Side-chain swaps in a minibinder against UPF0127 protein PYRAB11210

The target was UPF0127 protein PYRAB11210 from Pyrococcus abyssi.

Target sequence: MGVIINESKSVKWEGKVEIADNFIKRAFGFMLRNPGHALIFILPFETRFNATIHGFFMLKSIDVIFLDSEKTVVDVTTLRPWRIYVPKKAAKYVIEGPVGLRKVLKVEVGDKVEWIT

Starting binder sequence: QDVWDMSEDELIDLLFELFDKTLKMLEKELEKAKKGKPNREKIVNLYNAALFFNVVGERIANESGDKEISKKFEEHKKRFLKLKKEYEEFMKQ

The two are predicted to dock like this:
Amino acid sequence: MGVIINESKSVKWEGKVEIADNFIKRAFGFMLRNPGHALIFILPFETRFNATIHGFFMLKSIDVIFLDSEKTVVDVTTLRPWRIYVPKKAAKYVIEGPVGLRKVLKVEVGDKVEWIT
Amino acid sequence: QDVWDMSEDELIDLLFELFDKTLKMLEKELEKAKKGKPNREKIVNLYNAALFFNVVGERIANESGDKEISKKFEEHKKRFLKLKKEYEEFMKQ
């Protein structure tokens, strides 16, 4: 079990938090999976290209939170199956989770987010 | 079996299966387009998926050092490059 915390708003989301700890897991993301947990990507480079996300073979929509290297929110979206989304700014971390995650966390651009796995 | 519980080798095999499936779906949609029944959004989405799998597959093949993985990737890449040419012709219309 883990937690994701919006420190700027003193709210949290509790649940399983996974880290995509290798390239293949990052490529897979939520492909063919029920998005009942949060999945956090740590990207090798802070660019818009590396933070581009896809919904290929996804079963359901997901909420996505993009963070810079300071863990400040730079973009937030909901990704539908088979779509691509390029974040508005470069990101170092990407948090993916069930639809509703962004509402629970009350995330807005500029918020500071942390997590515990 | 949850995909996330699969071994790395099983995930690589699954990625190539999805690549193959994507290429077949794209080929079918491009053939429909030639017959006057284009679904432009679906074709774009499938092409983007095929491109993604080609990029991912190439990196896996290069980093693995495994001749069987490299051979499998080259077979899929050849099919992708053929469809890429057809996609580019479609998009000029």

All structures and outcomes described here were predicted by a model, and none was checked by experiment.

1. The first trial changed binder Val3 to Trp, Trp4 to Glu and Asn45 to Tyr. Predicted affinity was about the same, and the starting design was kept. Glu4 gave up the tryptophan's packing against target Ala20, Lys25, Arg33 and Leu39, forming a salt bridge with target Lys16 but lying near the like-charged Glu18. Trp3 added a hydrogen bond to the backbone of target Met31, and Tyr45 settled against target Trp82 and Arg83, so gains may have offset losses.

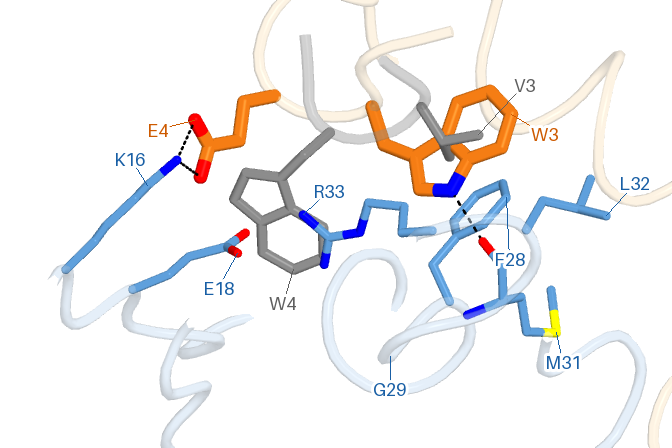
Trp4 to Glu and Val3 to Trp near target Lys16, Glu18, Met31 and Arg33, with old side chains in gray, new ones in orange and target residues in blue. Only one of the repeated predictions is pictured each time, with dashes for its possible hydrogen bonds; the text goes by what most predictions agree on, which may be fewer bonds.

2. Swapping binder Trp4 to Tyr, Leu46 to Val and Arg59 to Tyr lowered computed binding relative to the starting design. Tyr4 no longer reached target Ala20, and the shorter Val46 only grazed target Trp82. Tyr59 stayed on target Phe23 and removed a positive charge from beside target Arg26. Thinner packing may have outweighed that relief, although no single swap could be blamed.

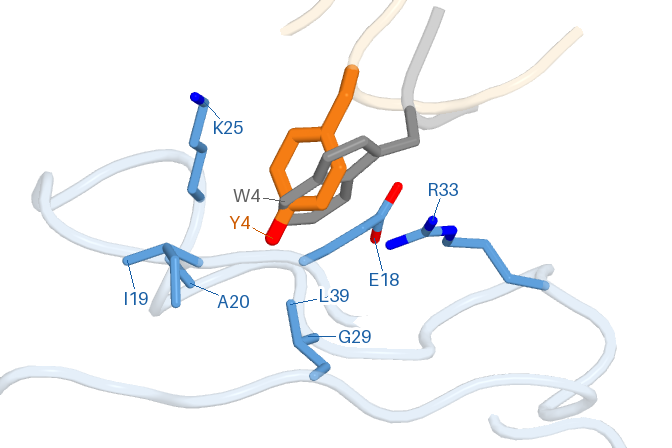
Trp4 to Tyr among target Glu18, Ala20, Lys25, Arg33 and Leu39.

3. With Trp4 changed to Phe, Leu46 to Arg and Phe80 to Tyr, the binder was slightly more likely to bind, by the model, and became the best design so far. Phe4 retained the loop's contacts with target Ala20, Lys25, Arg33 and Leu39. Arg46 lay against target Trp82 as leucine had, a plausible place for a cation given the electron-rich indole, while Tyr80 in the third helix made no lasting target contact. Binder Leu18, Met25 and Asn45 also gained packing on target Met31, Phe57 and Trp82, respectively. All three swaps were carried forward, their separate contributions unresolved.

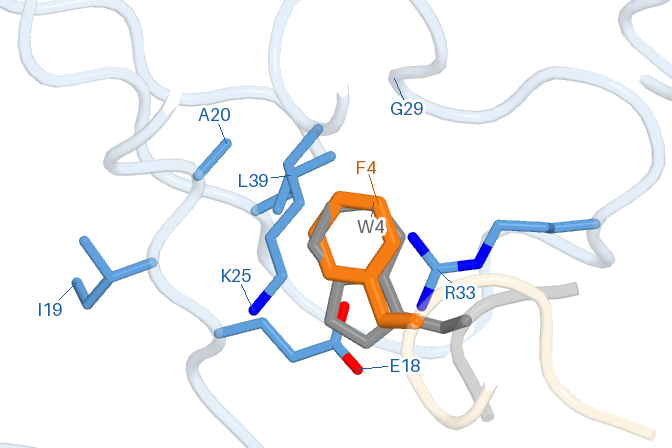
Trp4 to Phe beside target Ala20, Lys25, Arg33 and Leu39.

4. Phe52 to Val, a single swap in the binder's second helix, gave far lower predicted affinity than the best design so far. The phenyl ring had spanned target Ala27, His54 and Phe56, whereas valine reached only Phe56. Nearby, binder Asn45 lost contact with target Trp82, and binder Asn48 with target Phe56. A short, branched side chain apparently could not fill this largely aromatic site.

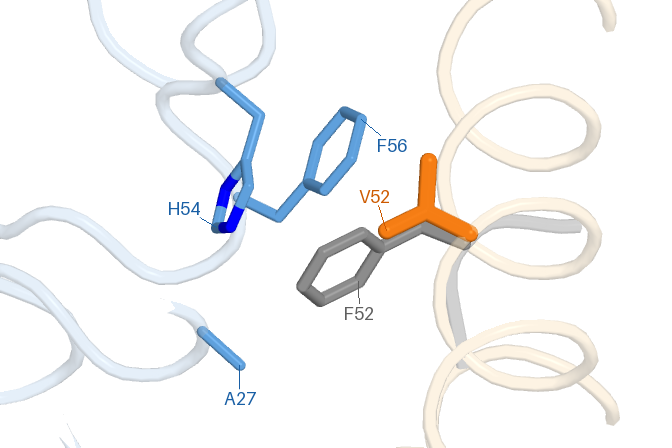
Phe52 to Val facing target Ala27, His54 and Phe56.

5. This trial combined binder Leu14 to Ile, Thr22 to Ser and Arg59 to Met, and computed binding went down sharply. Ile14, in the first helix, held on to target Phe28 but lost Leu32, and binder Leu11 also came away from target Phe28. Ser22 rested against target Phe57, and Met59 remained on target Phe23. Isoleucine's branching near the backbone may have fitted the hydrophobic surface poorly, but its effect was not isolated.

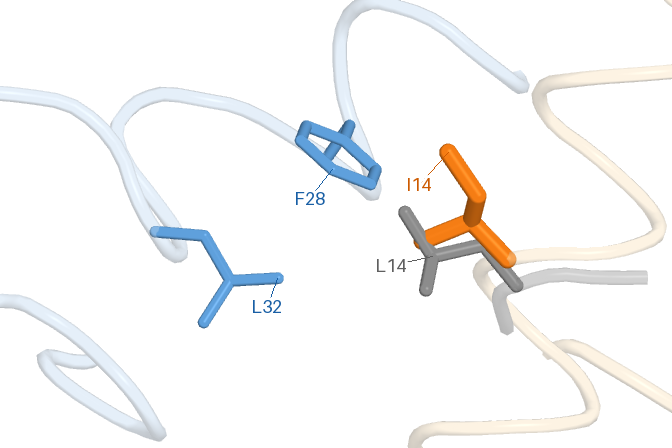
Leu14 to Ile next to target Phe28 and Leu32.

6. Changing binder Val3 to Pro and Ala49 to Gly produced a design expected to be a stronger binder, and both swaps were carried forward. Pro3 touched target Phe28 and Arg33 just as valine had, while Gly49 largely withdrew from target Phe56 and Trp82. Binder Thr22 now reached target Trp82, and binder Ile60 reached target Ile24. Proline may have stiffened the loop, or removing a methyl group may have let the helices settle differently against the target.

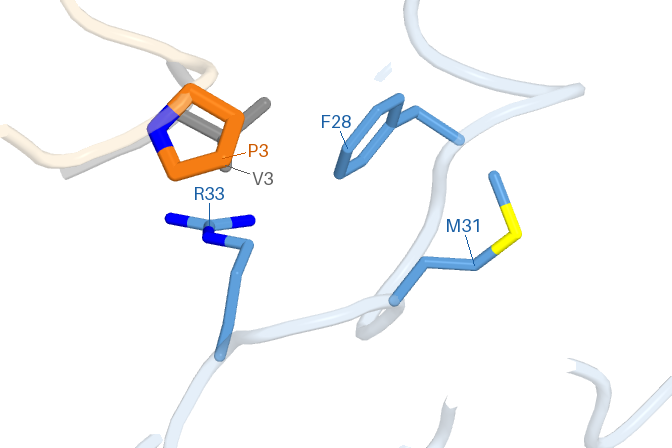
Val3 to Pro alongside target Phe28, Met31 and Arg33.

7. Ser7 to Asn, in the loop before the binder's first helix, left predicted affinity essentially unchanged and was not adopted. Neither side chain engaged the target consistently, as suited a position tolerant of one small polar residue or another. Elsewhere, binder Asn48 picked up target Ile84, and binder Lys21 lost target Phe57.

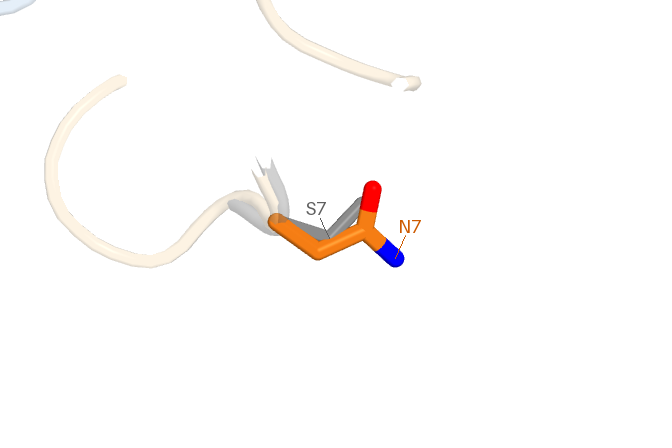
Ser7 to Asn, with no target residue near enough to be drawn.

8. After swaps of Phe4 to Ser and Asn45 to Trp, the binder was less likely to bind, by the model. In the best design so far, Phe4 lay among target Glu18, Ala20, Lys25, Arg33 and Leu39; serine merely brushed Arg33. Trp45 covered target Trp82 and Arg83, but the salt bridge from binder Glu41 to that arginine disappeared. Emptying the ring's site probably contributed, this time without the compensation inferred in trial 1.

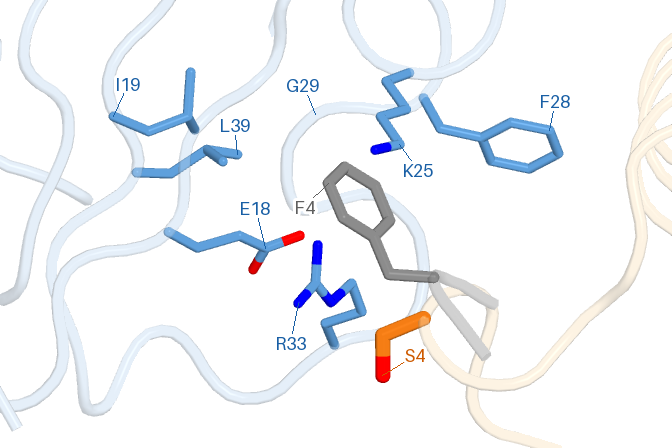
Phe4 to Ser amid target Glu18, Lys25, Arg33 and Leu39.

9. Binder Pro3 to Val and Arg46 to Leu, both reversions, were tried with Phe52 to His. Predicted affinity was much lower. Val3 and Leu46 kept the same target partners, while His52 hydrogen-bonded to target His54 and stayed on Phe56 but lost Ala27. The binder's loop also loosened, with Asp2 losing its salt bridge to target Arg33. Read with trial 4, this suggested that position 52 needed a large nonpolar ring, although the reversions may have shared the cost.

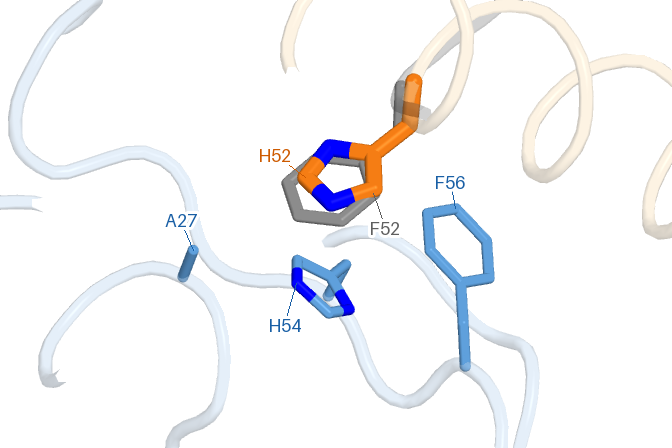
Phe52 to His with target Ala27, His54 and Phe56.

10. When Asn45 was changed to Lys in the binder's second helix, computed binding stayed about level, and the swap was set aside. Lysine still lay along target Trp82 but brought its positive charge close to target Arg83. Any repulsion was apparently small, or was balanced by new contacts such as binder Phe4 on target Phe28.

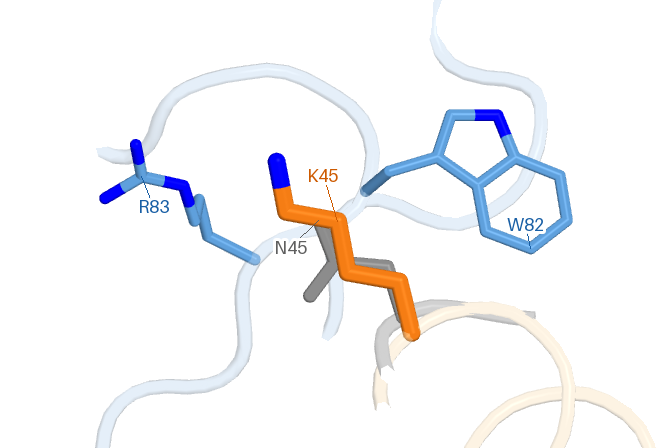
Asn45 to Lys near target Trp82 and Arg83.

11. A design carrying Glu8 to Leu, Phe53 to Leu and Val56 to Leu was expected to be a far weaker binder. Binder Phe53 had covered target Met31 and Phe57, but leucine made only glancing contact with the latter, and Leu8 scarcely reached target Ile24. The larger Leu56 extended to target Phe28, which binder Leu15 and Leu18 no longer touched. Lost aromatic packing and crowding of the first helix were both plausible causes.

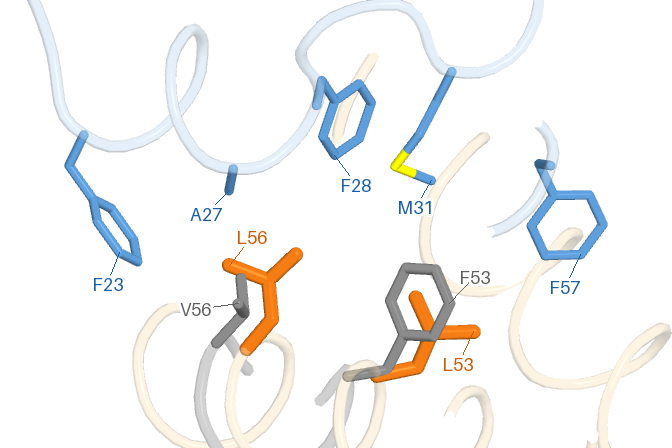
Val56 to Leu and Phe53 to Leu opposite target Phe23, Ala27, Phe28, Met31 and Phe57.

12. Binder Met25 to Val together with Arg46 to Lys probably lowered predicted affinity, and neither was kept. The long, flexible methionine had stretched from the first helix to target Phe57 and Trp82, whereas valine held no stable target contact. Lys46 remained on target Trp82, but binder Lys21 and Thr22 lost their contacts with this aromatic pair. Shorter reach at position 25 seemed the likelier source of any decline.

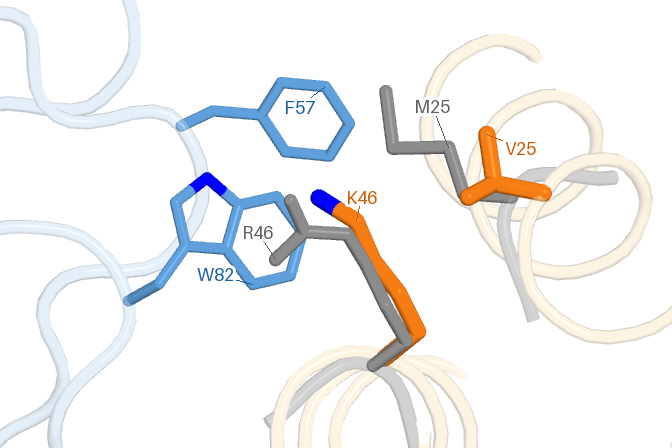
Met25 to Val and Arg46 to Lys beside target Phe57 and Trp82.

13. The swap of Asp2 to Val, near the binder's N terminus, made computed binding go down. Aspartate had formed a salt bridge with target Arg33, despite sitting near the like-charged target Glu18. Valine instead leaned on target Leu32 and made a hydrogen bond between their backbones. Binder Pro3 lost target Arg33, and binder Phe4 lost target Glu18 and Lys25, suggesting that the charge pair had helped position the loop.

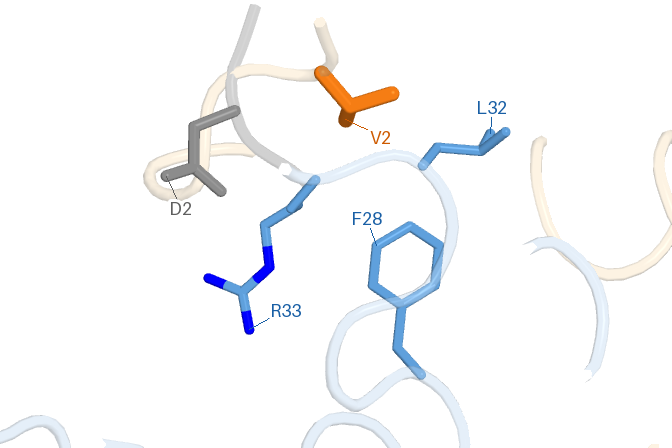
Asp2 to Val near target Phe28, Leu32 and Arg33.

14. Changing Asp2 to Tyr left the binder less likely to bind, by the model, than the best design so far. A backbone hydrogen bond to target Arg33 replaced the salt bridge, and binder Phe4 slipped away from target Glu18, Lys25 and Arg33. Since uncharged residues of very different size had both disturbed the loop, the missing carboxylate was the simplest explanation.

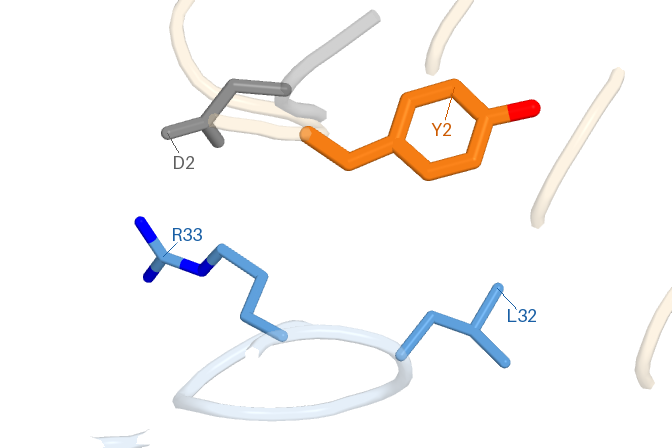
Asp2 to Tyr next to target Leu32 and Arg33.

15. Leu11 to Gln, in the binder's first helix, gave slightly higher predicted affinity and was carried forward. Glutamine lay against target Ile24 and Phe28 as leucine had, presumably using its methylene groups while its amide could face water. Binder Phe52 gained target Met31 and binder Asp2 added packing on target Arg33, but binder Leu18 lost target Phe28 and binder Ile60 lost target Ile24. These mixed shifts did not clearly explain the small gain.

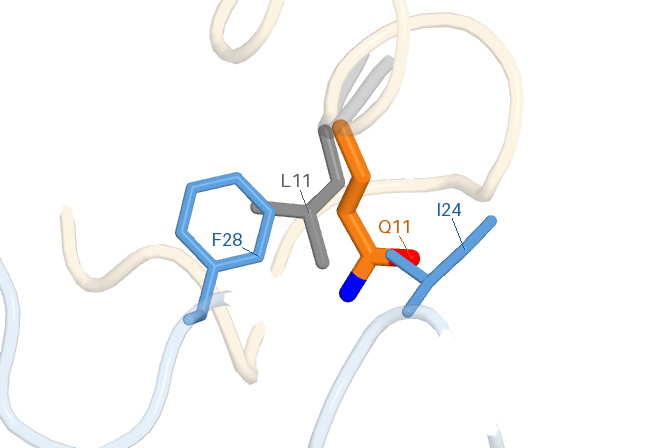
Leu11 to Gln against target Ile24 and Phe28.

16. With binder Phe4 swapped to Trp, Asn45 to Asp and Arg46 to Leu, computed binding hardly moved, and the best design so far was retained. Trp4 kept the phenylalanine's partners, added target Ile19 and hydrogen-bonded to the backbone of target Gly29. Asp45 traded packing on target Trp82 for a salt bridge with target Arg83, while Leu46 stayed on that tryptophan. The added polar contacts may have only repaid the cost of shedding water and the packing lost nearby.

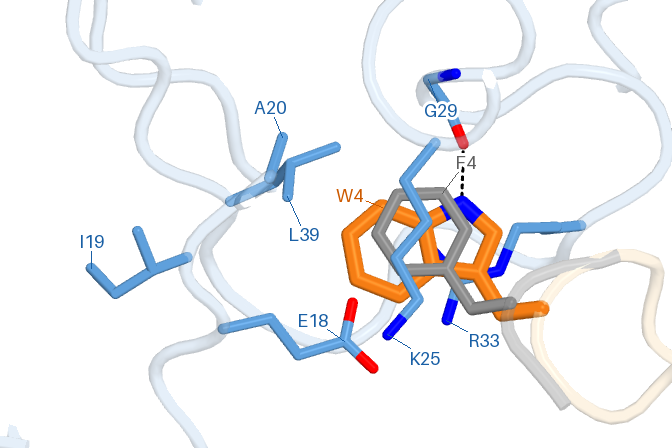
Phe4 to Trp among target Glu18, Ile19, Lys25, Gly29, Arg33 and Leu39.

17. Pro3 to Val, Arg46 to Leu and Arg59 to Lys yielded a binder about as likely to bind, by the model, and the swaps were not retained. Val3 kept target Phe28 but lost Arg33, while Leu46 and Lys59 preserved the contacts with target Trp82 and Phe23, respectively. The same two reversions had appeared in trial 9, so their apparent mildness here pointed to His52 as the main cause of that large decline.

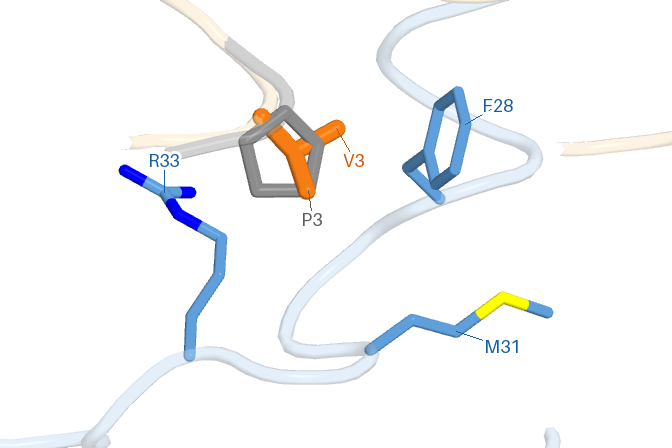
Pro3 to Val beside target Phe28, Met31 and Arg33.

18. This trial changed binder Phe4 to Tyr, Ile12 to Tyr and Gly49 to Phe, and predicted affinity was far lower. Tyr4 hydrogen-bonded to the backbone of target Lys25 but lost Ala20, as in trial 2. Tyr12 remained on target Ile24, and Phe49 pressed against target Phe56 and Trp82. Meanwhile binder Glu8, Leu18 and Thr22 lost target Ile24, Leu32 and Trp82, respectively. The added bulk may have displaced the first helix, although the responsible swap could not be identified.

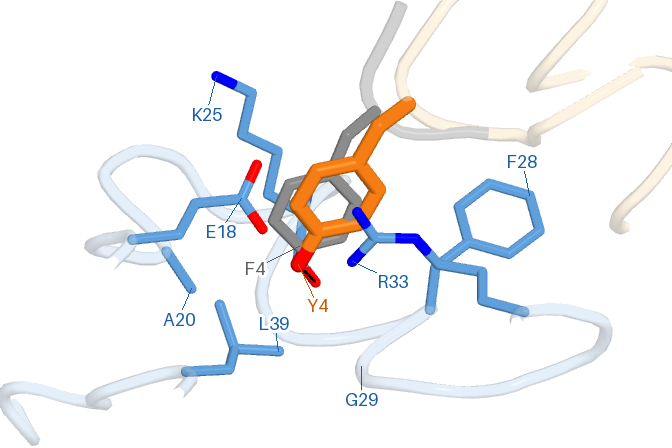
Phe4 to Tyr with target Ala20, Lys25, Phe28, Arg33 and Leu39.

The best design overall came from trial 15 and carried Val3 to Pro, Trp4 to Phe, Leu11 to Gln, Leu46 to Arg, Ala49 to Gly and Phe80 to Tyr. It was expected to be a far stronger binder than the starting design, and its interface was modelled with confidence.

Final binder sequence: QDPFDMSEDEQIDLLFELFDKTLKMLEKELEKAKKGKPNREKIVNRYNGALFFNVVGERIANESGDKEISKKFEEHKKRYLKLKKEYEEFMKQ

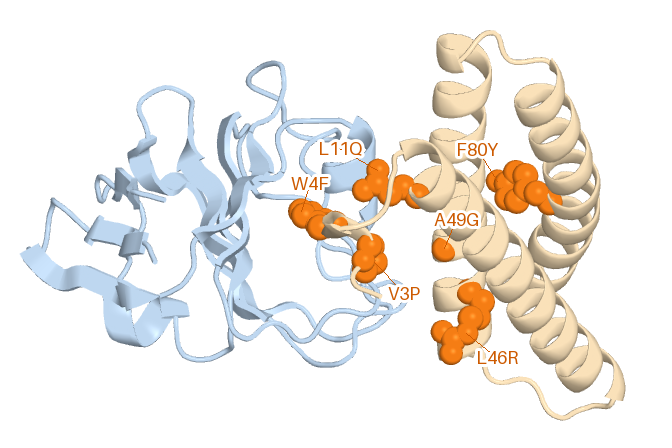
The final complex, with the target in pale blue, the binder in pale orange and side chains that differ from the start as orange spheres.

For this target, the predictions favored a binder whose first two helices covered the nonpolar surface formed by target Phe23, Ile24, Ala27, Phe28, Met31, Leu32, Phe56, Phe57 and Trp82. The clearest preference was for a large nonpolar ring at binder position 52, where phenylalanine reached target Ala27, Met31, His54 and Phe56. Combined swaps gave less direct support for keeping binder Phe53, Leu14 and Val56, and tentative support for the long side chain of Met25.

In the binder's N-terminal loop, the predictions favored a negative charge at position 2, paired with target Arg33, and Phe or Trp at position 4, reaching target Ala20 and Leu39. Binder Pro3 and Gly49 were favored as a pair. Binder positions 7, 11, 45, 46 and 59 each accepted more than one side chain, with a slight preference for Gln over Leu at 11.

The changes to avoid, by the model, were a small or polar residue at binder position 52 and removal of the charge at position 2. Serine or tyrosine at position 4 and extra bulk at 12, 49 or 56 were also suspect, though seen only alongside other swaps. Overall, the predictions favored preserving close nonpolar packing and the loop's salt bridge over adding hydrogen bonds.